Substitutions in a nanobody against an actinomycete alpha/beta fold hydrolase

Target sequence: GFLAPNREPDRFSALVLVTPSPCYIDDENYRGGFTRDDIDDLLGSLESNYLGWSSSMAPLIMGNPERPELGEELTASFCRTDPAMAQVFARATFLSDNRADLAAVRVPTLILQCAQDAIAPPEVGAFVHAQIAGSRLVTLDATGHCPQLSAPEATAAAITSFVRAAYR

Starting nanobody (VHH) sequence: QVQLQESGGGLVQPGGSLRLSCAASGTAIGRLYPGWYRQAPGKERELVASIIREIIPIYAESVEGRFTISRDNVKNTLYLQMNSLKPEDTAMYYCRDRPQGSWGQGTQVTVSS

Folding the sequences together gives this model.
Amino acid sequence: GFLAPNREPDRFSALVLVTPSPCYIDDENYRGGFTRDDIDDLLGSLESNYLGWSSSMAPLIMGNPERPELGEELTASFCRTDPAMAQVFARATFLSDNRADLAAVRVPTLILQCAQDAIAPPEVGAFVHAQIAGSRLVTLDATGHCPQLSAPEATAAAITSFVRAAYR
Amino acid sequence: QVQLQESGGGLVQPGGSLRLSCAASGTAIGRLYPGWYRQAPGKERELVASIIREIIPIYAESVEGRFTISRDNVKNTLYLQMNSLKPEDTAMYYCRDRPQGSWGQGTQVTVSS
């Protein structure tokens, strides 16, 4: 996700969520995209084999195999991160369930998703859109979990269009 | 009934290679969450390799770079290619669907100098 910091109550009156997921784990009536077993295995692999985990996950996150430099750059970034800090962030991210908090969002909200995203499937974007009243869901003609990196022009255009409409 | 049958174990010298197979029956392997596990004598079972969501291979650190997990949905089979084998890879190897799945008989891998 992508959130502007709120240092004053009125300074940030809109929200742009890029490939958001409030919950990665499937349950009876929710398609998060992963089973709990999937997440347990990912977290275990990160803890016990961080470099292997980074090499497997980065290309998947980027979702652009024909442009391997994107995955390679992300792998390098993961490898510069302290593994202990990575474990804390991964646990907080993959085990969180923020679905109940979505209804409290009262500001104009743009939700950007990609047509194909191995991390946050389209059902997740649809759920977030349904829960945030008045939000706009835009599906970019792009792939992967990081359209700000893989398709920066399309991402920027969608954000600019949203900001102009909200500014009126 | 869903069944997973392991095969391909054997006795090899250090540095050798083996390819383990896990043949699924009773359902398509794409509907399962199979992984490779191993248990050395006197030790607990450990995850060796799995493919999360059919596309994310993960490995135990001790086998990273030497073992490759793959799967063939047409042959309904999960594979573990084991290269550069070491004596510490000696164990009974199991293919199992998710943590709730039953353990089969396994296939023995012995790496002996």

Residues are numbered sequentially along each chain, without an antibody numbering scheme. Nothing here has been assayed: all structures and effects on binding are predictions from a model.

The site on the hydrolase is mostly helical. It runs from the acidic D37, D38 and D41 through L42, S45 and S48 to G52, W53, S56, M57 and L60. Loops contribute G33, F34, T35, N49 and A118. The starting binder meets this surface mainly with CDR2, joined by Y33 of CDR1 and the framework residues E61 and E64. Each mutant is made from the best design so far and compared with it.

1. R53Q, I55L and Y59E, all in CDR2, are evaluated together, and the predicted effect on binding is strongly unfavorable. Binder R53 had rested against target G33 and F34 and hydrogen-bonded to the backbone of G33 and A118. Binder I55 had only grazed target L60 and A118, while the backbone of Y59 bonded to target N49. The model cannot place the mutant reliably. Losing the long, positive side chain at 53 may matter, but the three substitutions cannot be separated.

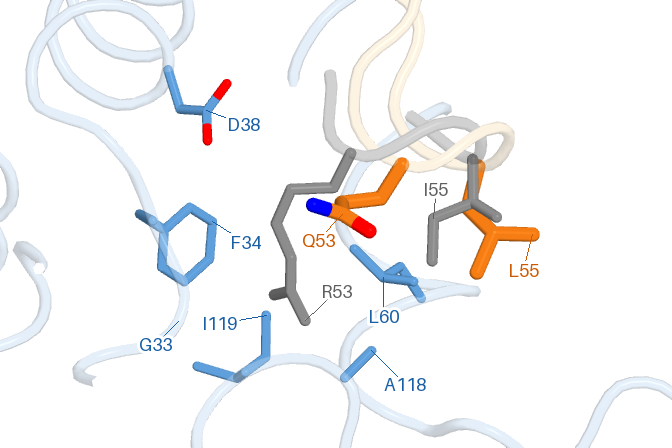
R53Q and I55L laid onto the earlier pose near target G33, F34, L60 and A118, with old side chains gray, new ones orange and target residues blue. These views use one predicted model apiece and draw its polar contacts as dashes; the description keeps to bonds found in a majority of the models.

2. Per the model, binding after I52Y, R53H and I58S in CDR2 moves sharply downward. Binder I52 had lain against target D38, D41 and L42, and I58 against target D41 and S45. No dependable pose emerges. Tyrosine could crowd the helix, serine offers less packing surface, and histidine may fall short of the loops that R53 reached. Any of these could contribute, and the starting design stays.

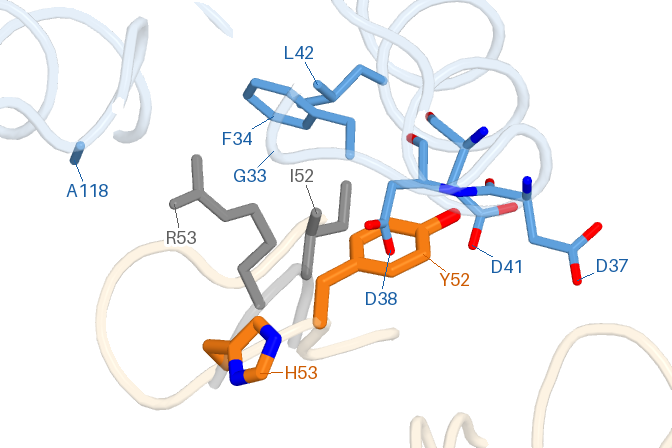
R53H and I52Y laid onto the earlier pose, near target G33, F34, D38, D41, L42 and A118.

3. If I52T, I56T and Y59N are applied to CDR2, binding is expected to fall steeply. Binder I56 had been nestled against target M57 and L60, a hydrophobic patch. Threonine shortens both isoleucines and adds a hydroxyl that is costly to bury without a partner. That is a plausible explanation, but the pose is uncertain and Y59N may share the responsibility.

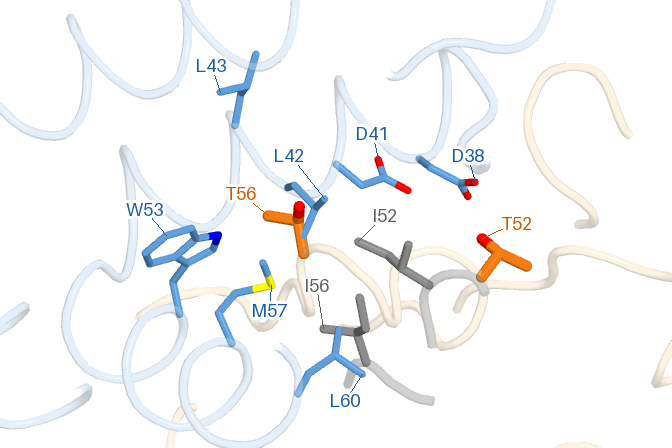
I56T and I52T laid onto the earlier pose, near target D38, D41, L42, M57 and L60.

4. Under Y33R in CDR1, predicted affinity for the target goes up. The tyrosine had leaned on target D37 and hydrogen-bonded to D41. Arginine keeps the D37 contact and forms salt bridges with D37, D38 and D41, while binder R98 in CDR3 gains a salt bridge to D41. Positive charge facing the clustered carboxylates probably explains the gain. Y33R is carried forward.

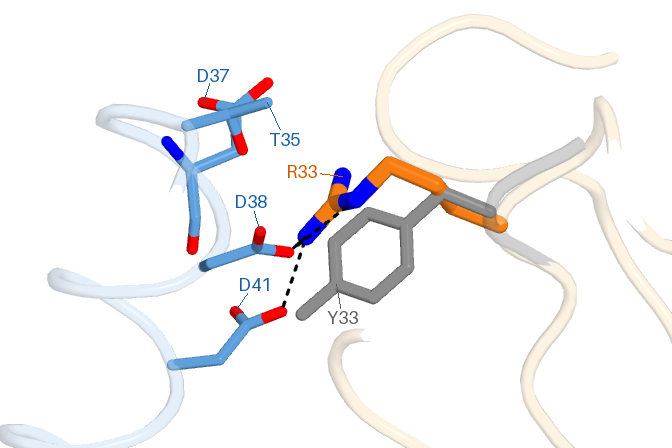
Y33R beside target T35, D37, D38 and D41.

5. I52V, applied to CDR2, yields what is predicted to be a tighter binder. Valine touches the same target residues as isoleucine, D38, D41 and L42, so the contacts alone do not explain the improvement. Perhaps a side chain one carbon smaller, still branched and nonpolar, sits more comfortably against the helix. I52V is kept.

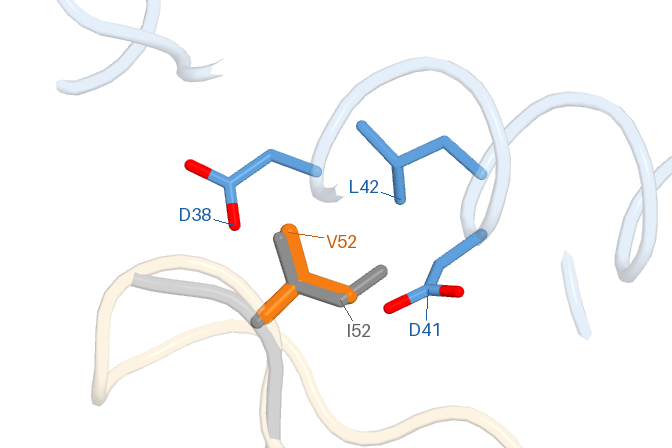
I52V against target D38, D41 and L42.

6. For Y59H in CDR2, the predicted outcome is essentially no change in affinity. Both residues hydrogen-bond to target N49 through their own backbone, which is probably why exchanging the rings matters little. The best design so far retains Y59.

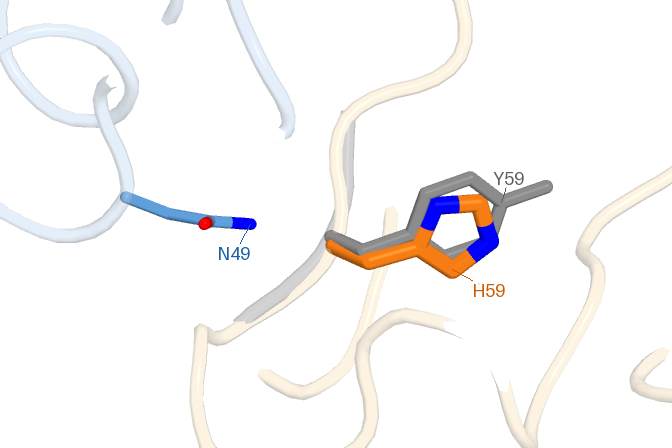
Y59H next to target N49.

7. I55L, P57Y and Y59F are evaluated as a set in CDR2, and the model's call is strongly unfavorable. The backbones of binder P57 and Y59 had bonded to target S56 and N49, respectively, and I55 lay at the fringe of the interface. The mutant has no trustworthy pose. Y59F removes only a hydroxyl and I55L shifts a branch, so replacing proline is the most drastic change chemically, although this mutant does not isolate it.

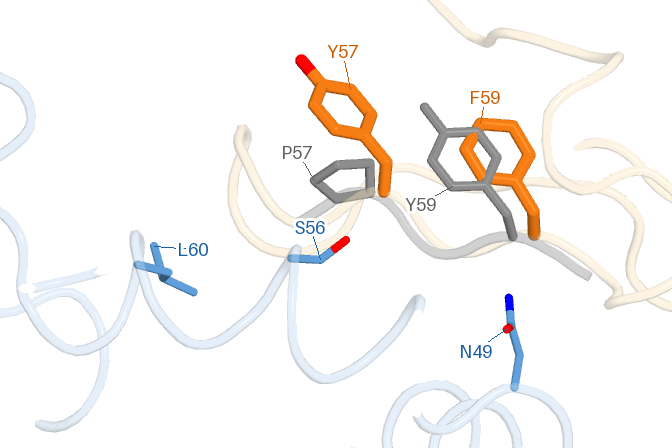
Y59F and P57Y near target N49, S56 and L60.

8. Modelled binding after Q100T in CDR3 moves neither up nor down to any clear degree. Neither glutamine nor threonine makes lasting contact with the target, consistent with a position outside the interface. The substitution is not kept.

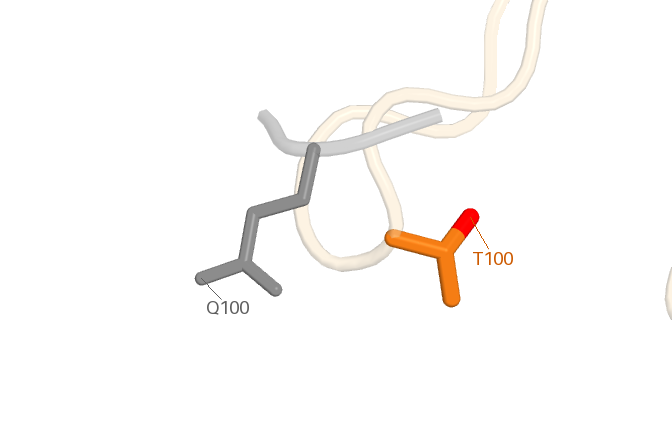
Q100T, with the old binder laid onto the new pose and no target residue close enough to draw.

9. If I58Y alone is applied to CDR2, binding is predicted to drop a long way. Isoleucine had fitted against target D41 and S45, and with tyrosine the model finds no convincing arrangement of the complex. The position seems to need a particular size and shape: an aromatic ring may be too bulky, and the serine of mutant 2 may have been too small, though it came with other substitutions.

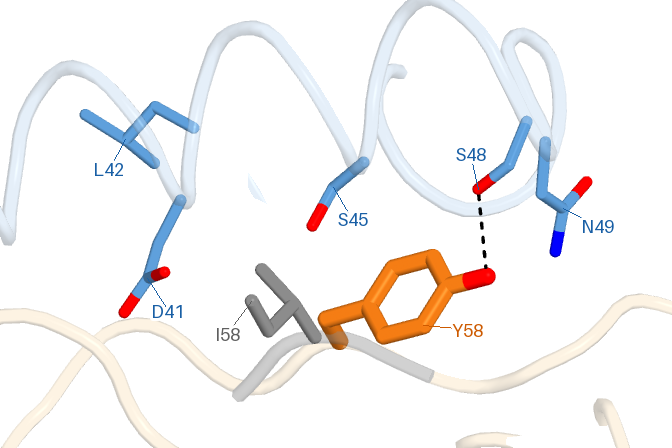
I58Y near target D41, L42, S45, S48 and N49.

10. Under R53K in CDR2, computed affinity holds roughly steady. Lysine preserves the hydrogen bond to the backbone of target G33 and the contact with F34, but gives up the bond to A118 and the packing against G33. A long side chain with a positive tip, able to donate to a backbone carbonyl, appears sufficient. The best design so far keeps R53.

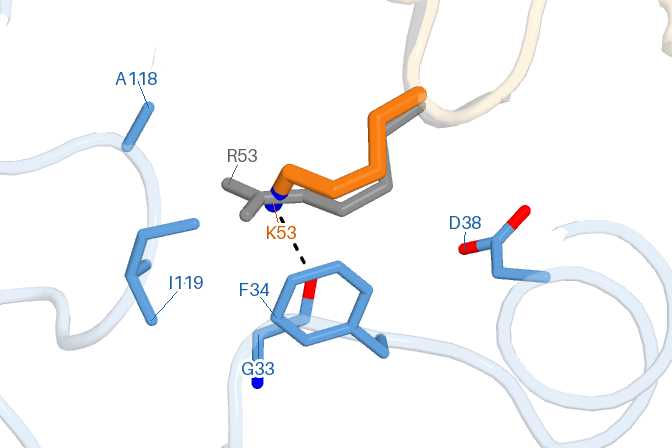
R53K among target G33, F34, D38, A118 and I119.

11. P57Y, applied by itself to CDR2, yields a far looser binder in the prediction. Binder P57 had made a backbone hydrogen bond to target S56, and the mutant cannot be positioned with confidence. Proline restricts the backbone, so it may hold this stretch in the shape that meets the helix. This substitution could be enough to account for mutant 7.

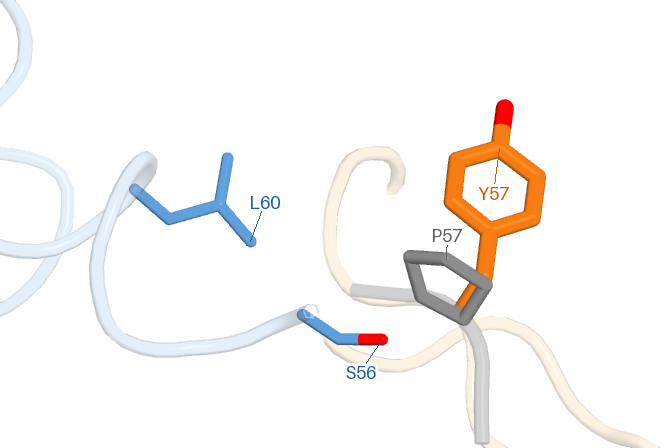
P57Y near target S56 and L60.

12. For R53K and Y59H in CDR2 together with P99R in CDR3, the predicted outcome is a gain of affinity. Binder K53 bonds to the backbone of target G33, lies against G33 and F34, and uses its own backbone to bond to D38. H59 keeps the backbone bond to target N49. Binder P99 had brushed target D37, whereas R99 has no persistent partner. R53K and Y59H were each neutral alone, so the gain may come from extra positive charge near the acidic patch or from the combination; the contacts do not settle it. All three are carried forward.

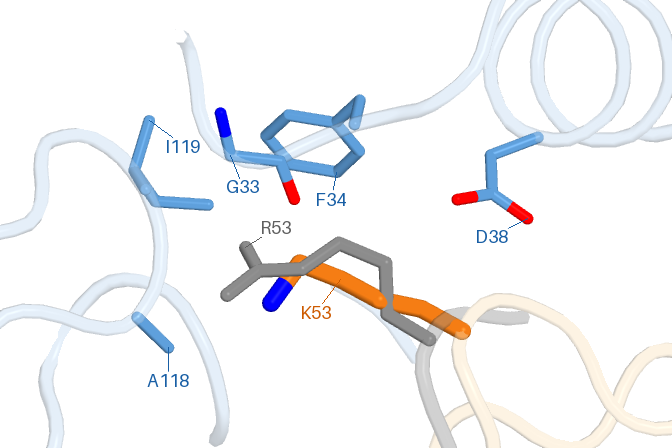
R53K beside target G33, F34, D38, A118 and I119.

13. R33Y in CDR1 and I56M in CDR2 are evaluated together, and the predicted effect on binding is favorable. The restored tyrosine gives up arginine's salt bridge to target D41 but keeps the bond to the D37 backbone, lies across D37, D38 and D41, and hydrogen-bonds to the latter two. At binder position 56, methionine keeps target M57 and L60 and exchanges L42 for S56. Binder S50 also gains a hydrogen bond to target D41, and K53 now touches A118 and bonds to its backbone.

Since arginine was preferred in mutant 4, either the best choice at 33 depends on its surroundings or flexible M56 supplies the gain. Both substitutions are kept.

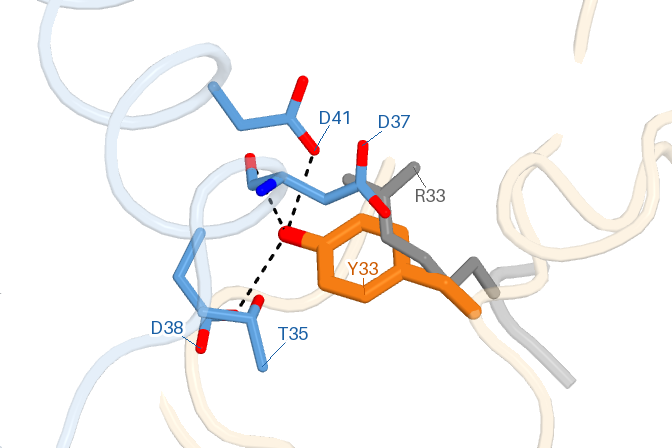
R33Y beside target T35, D37, D38 and D41.

14. Per the model, binding after Y33R in CDR1, with R98K and Q100T in CDR3, moves far downward. Binder R33 makes only a salt bridge to target D38, in place of tyrosine's broad packing and hydrogen bonding. K98 still touches target D37 and pairs with D41, but loses the salt bridge to D37, perhaps because lysine spans neighboring carboxylates less readily than arginine. T100 stays clear of the target. The bond from binder S50 to D41 and the packing of K53 on A118 also vanish. Q100T was neutral alone, so suspicion falls on 33 and 98, without distinguishing them. The best design so far is unchanged.

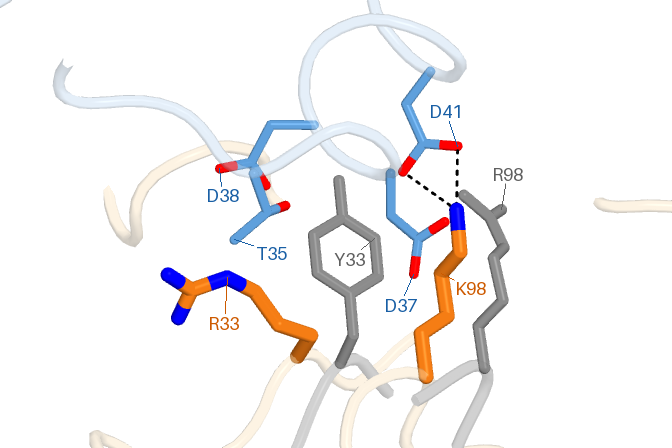
Y33R and R98K facing target T35, D37, D38 and D41.

15. If P57D is applied to CDR2, binding is expected to go down greatly. The backbone bond to target S56 survives, but contacts shift elsewhere. Binder K53 gains packing on target G33 and M56 on L42, while binder Y33, K53 and R98 lose their packing on target D41, A118 and D37, respectively. With both tyrosine and aspartate faring badly, the likely common cause is the loss of proline's backbone restraint. P57 stays.

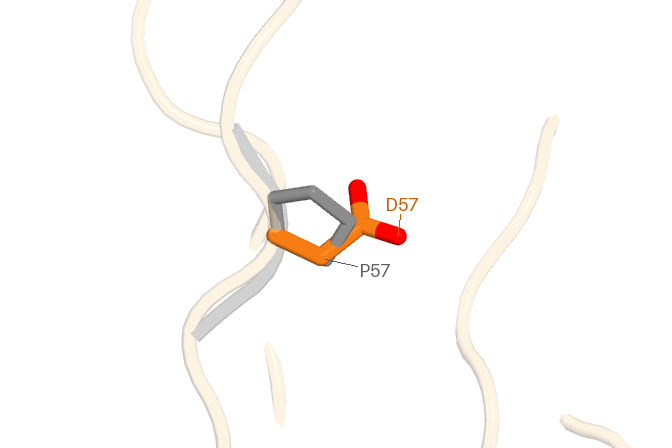
P57D, with no target residue close enough to draw.

The best design overall is mutant 13, which carries I52V, R53K, I56M, Y59H and P99R, with tyrosine back at 33. It is predicted to bind far better than the starting design, and its interface is modelled with confidence.

Final sequence: QVQLQESGGGLVQPGGSLRLSCAASGTAIGRLYPGWYRQAPGKERELVASIVKEIMPIHAESVEGRFTISRDNVKNTLYLQMNSLKPEDTAMYYCRDRRQGSWGQGTQVTVSS

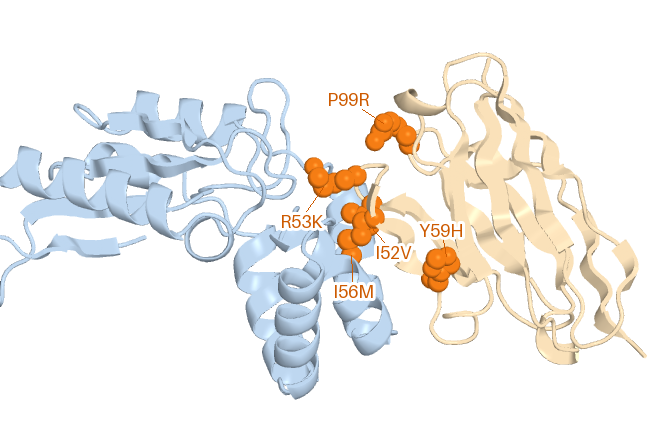
The final complex, with the target pale blue, the binder pale orange and side chains that differ from the start as orange spheres.

The predictions favor a binder that meets the target's acidic D37, D38 and D41 with hydrogen-bond donors and positive charge. Binder Y33, S50 and R98 do this in the final design; arginine at 33 helps in one background but is not a dependable choice. Position 53 suits arginine or lysine, reaching the target's G33, F34 and A118.

Along the helical surface, the predictions favor nonpolar side chains of the right size: valine at binder 52, isoleucine at 58, and methionine or isoleucine at 56 against target M57 and L60, with I55 beside L60. Proline is preferred at 57. Position 59 accepts tyrosine or histidine, its backbone joining binder E61 and E64 at target N49.

The clearest things to avoid are replacing P57 and putting a bulky ring at 58. Polar substitutions at 52, 56 and 58, shorter neutral residues at 53 and lysine at 98 also call for caution, though they were tried only in combination.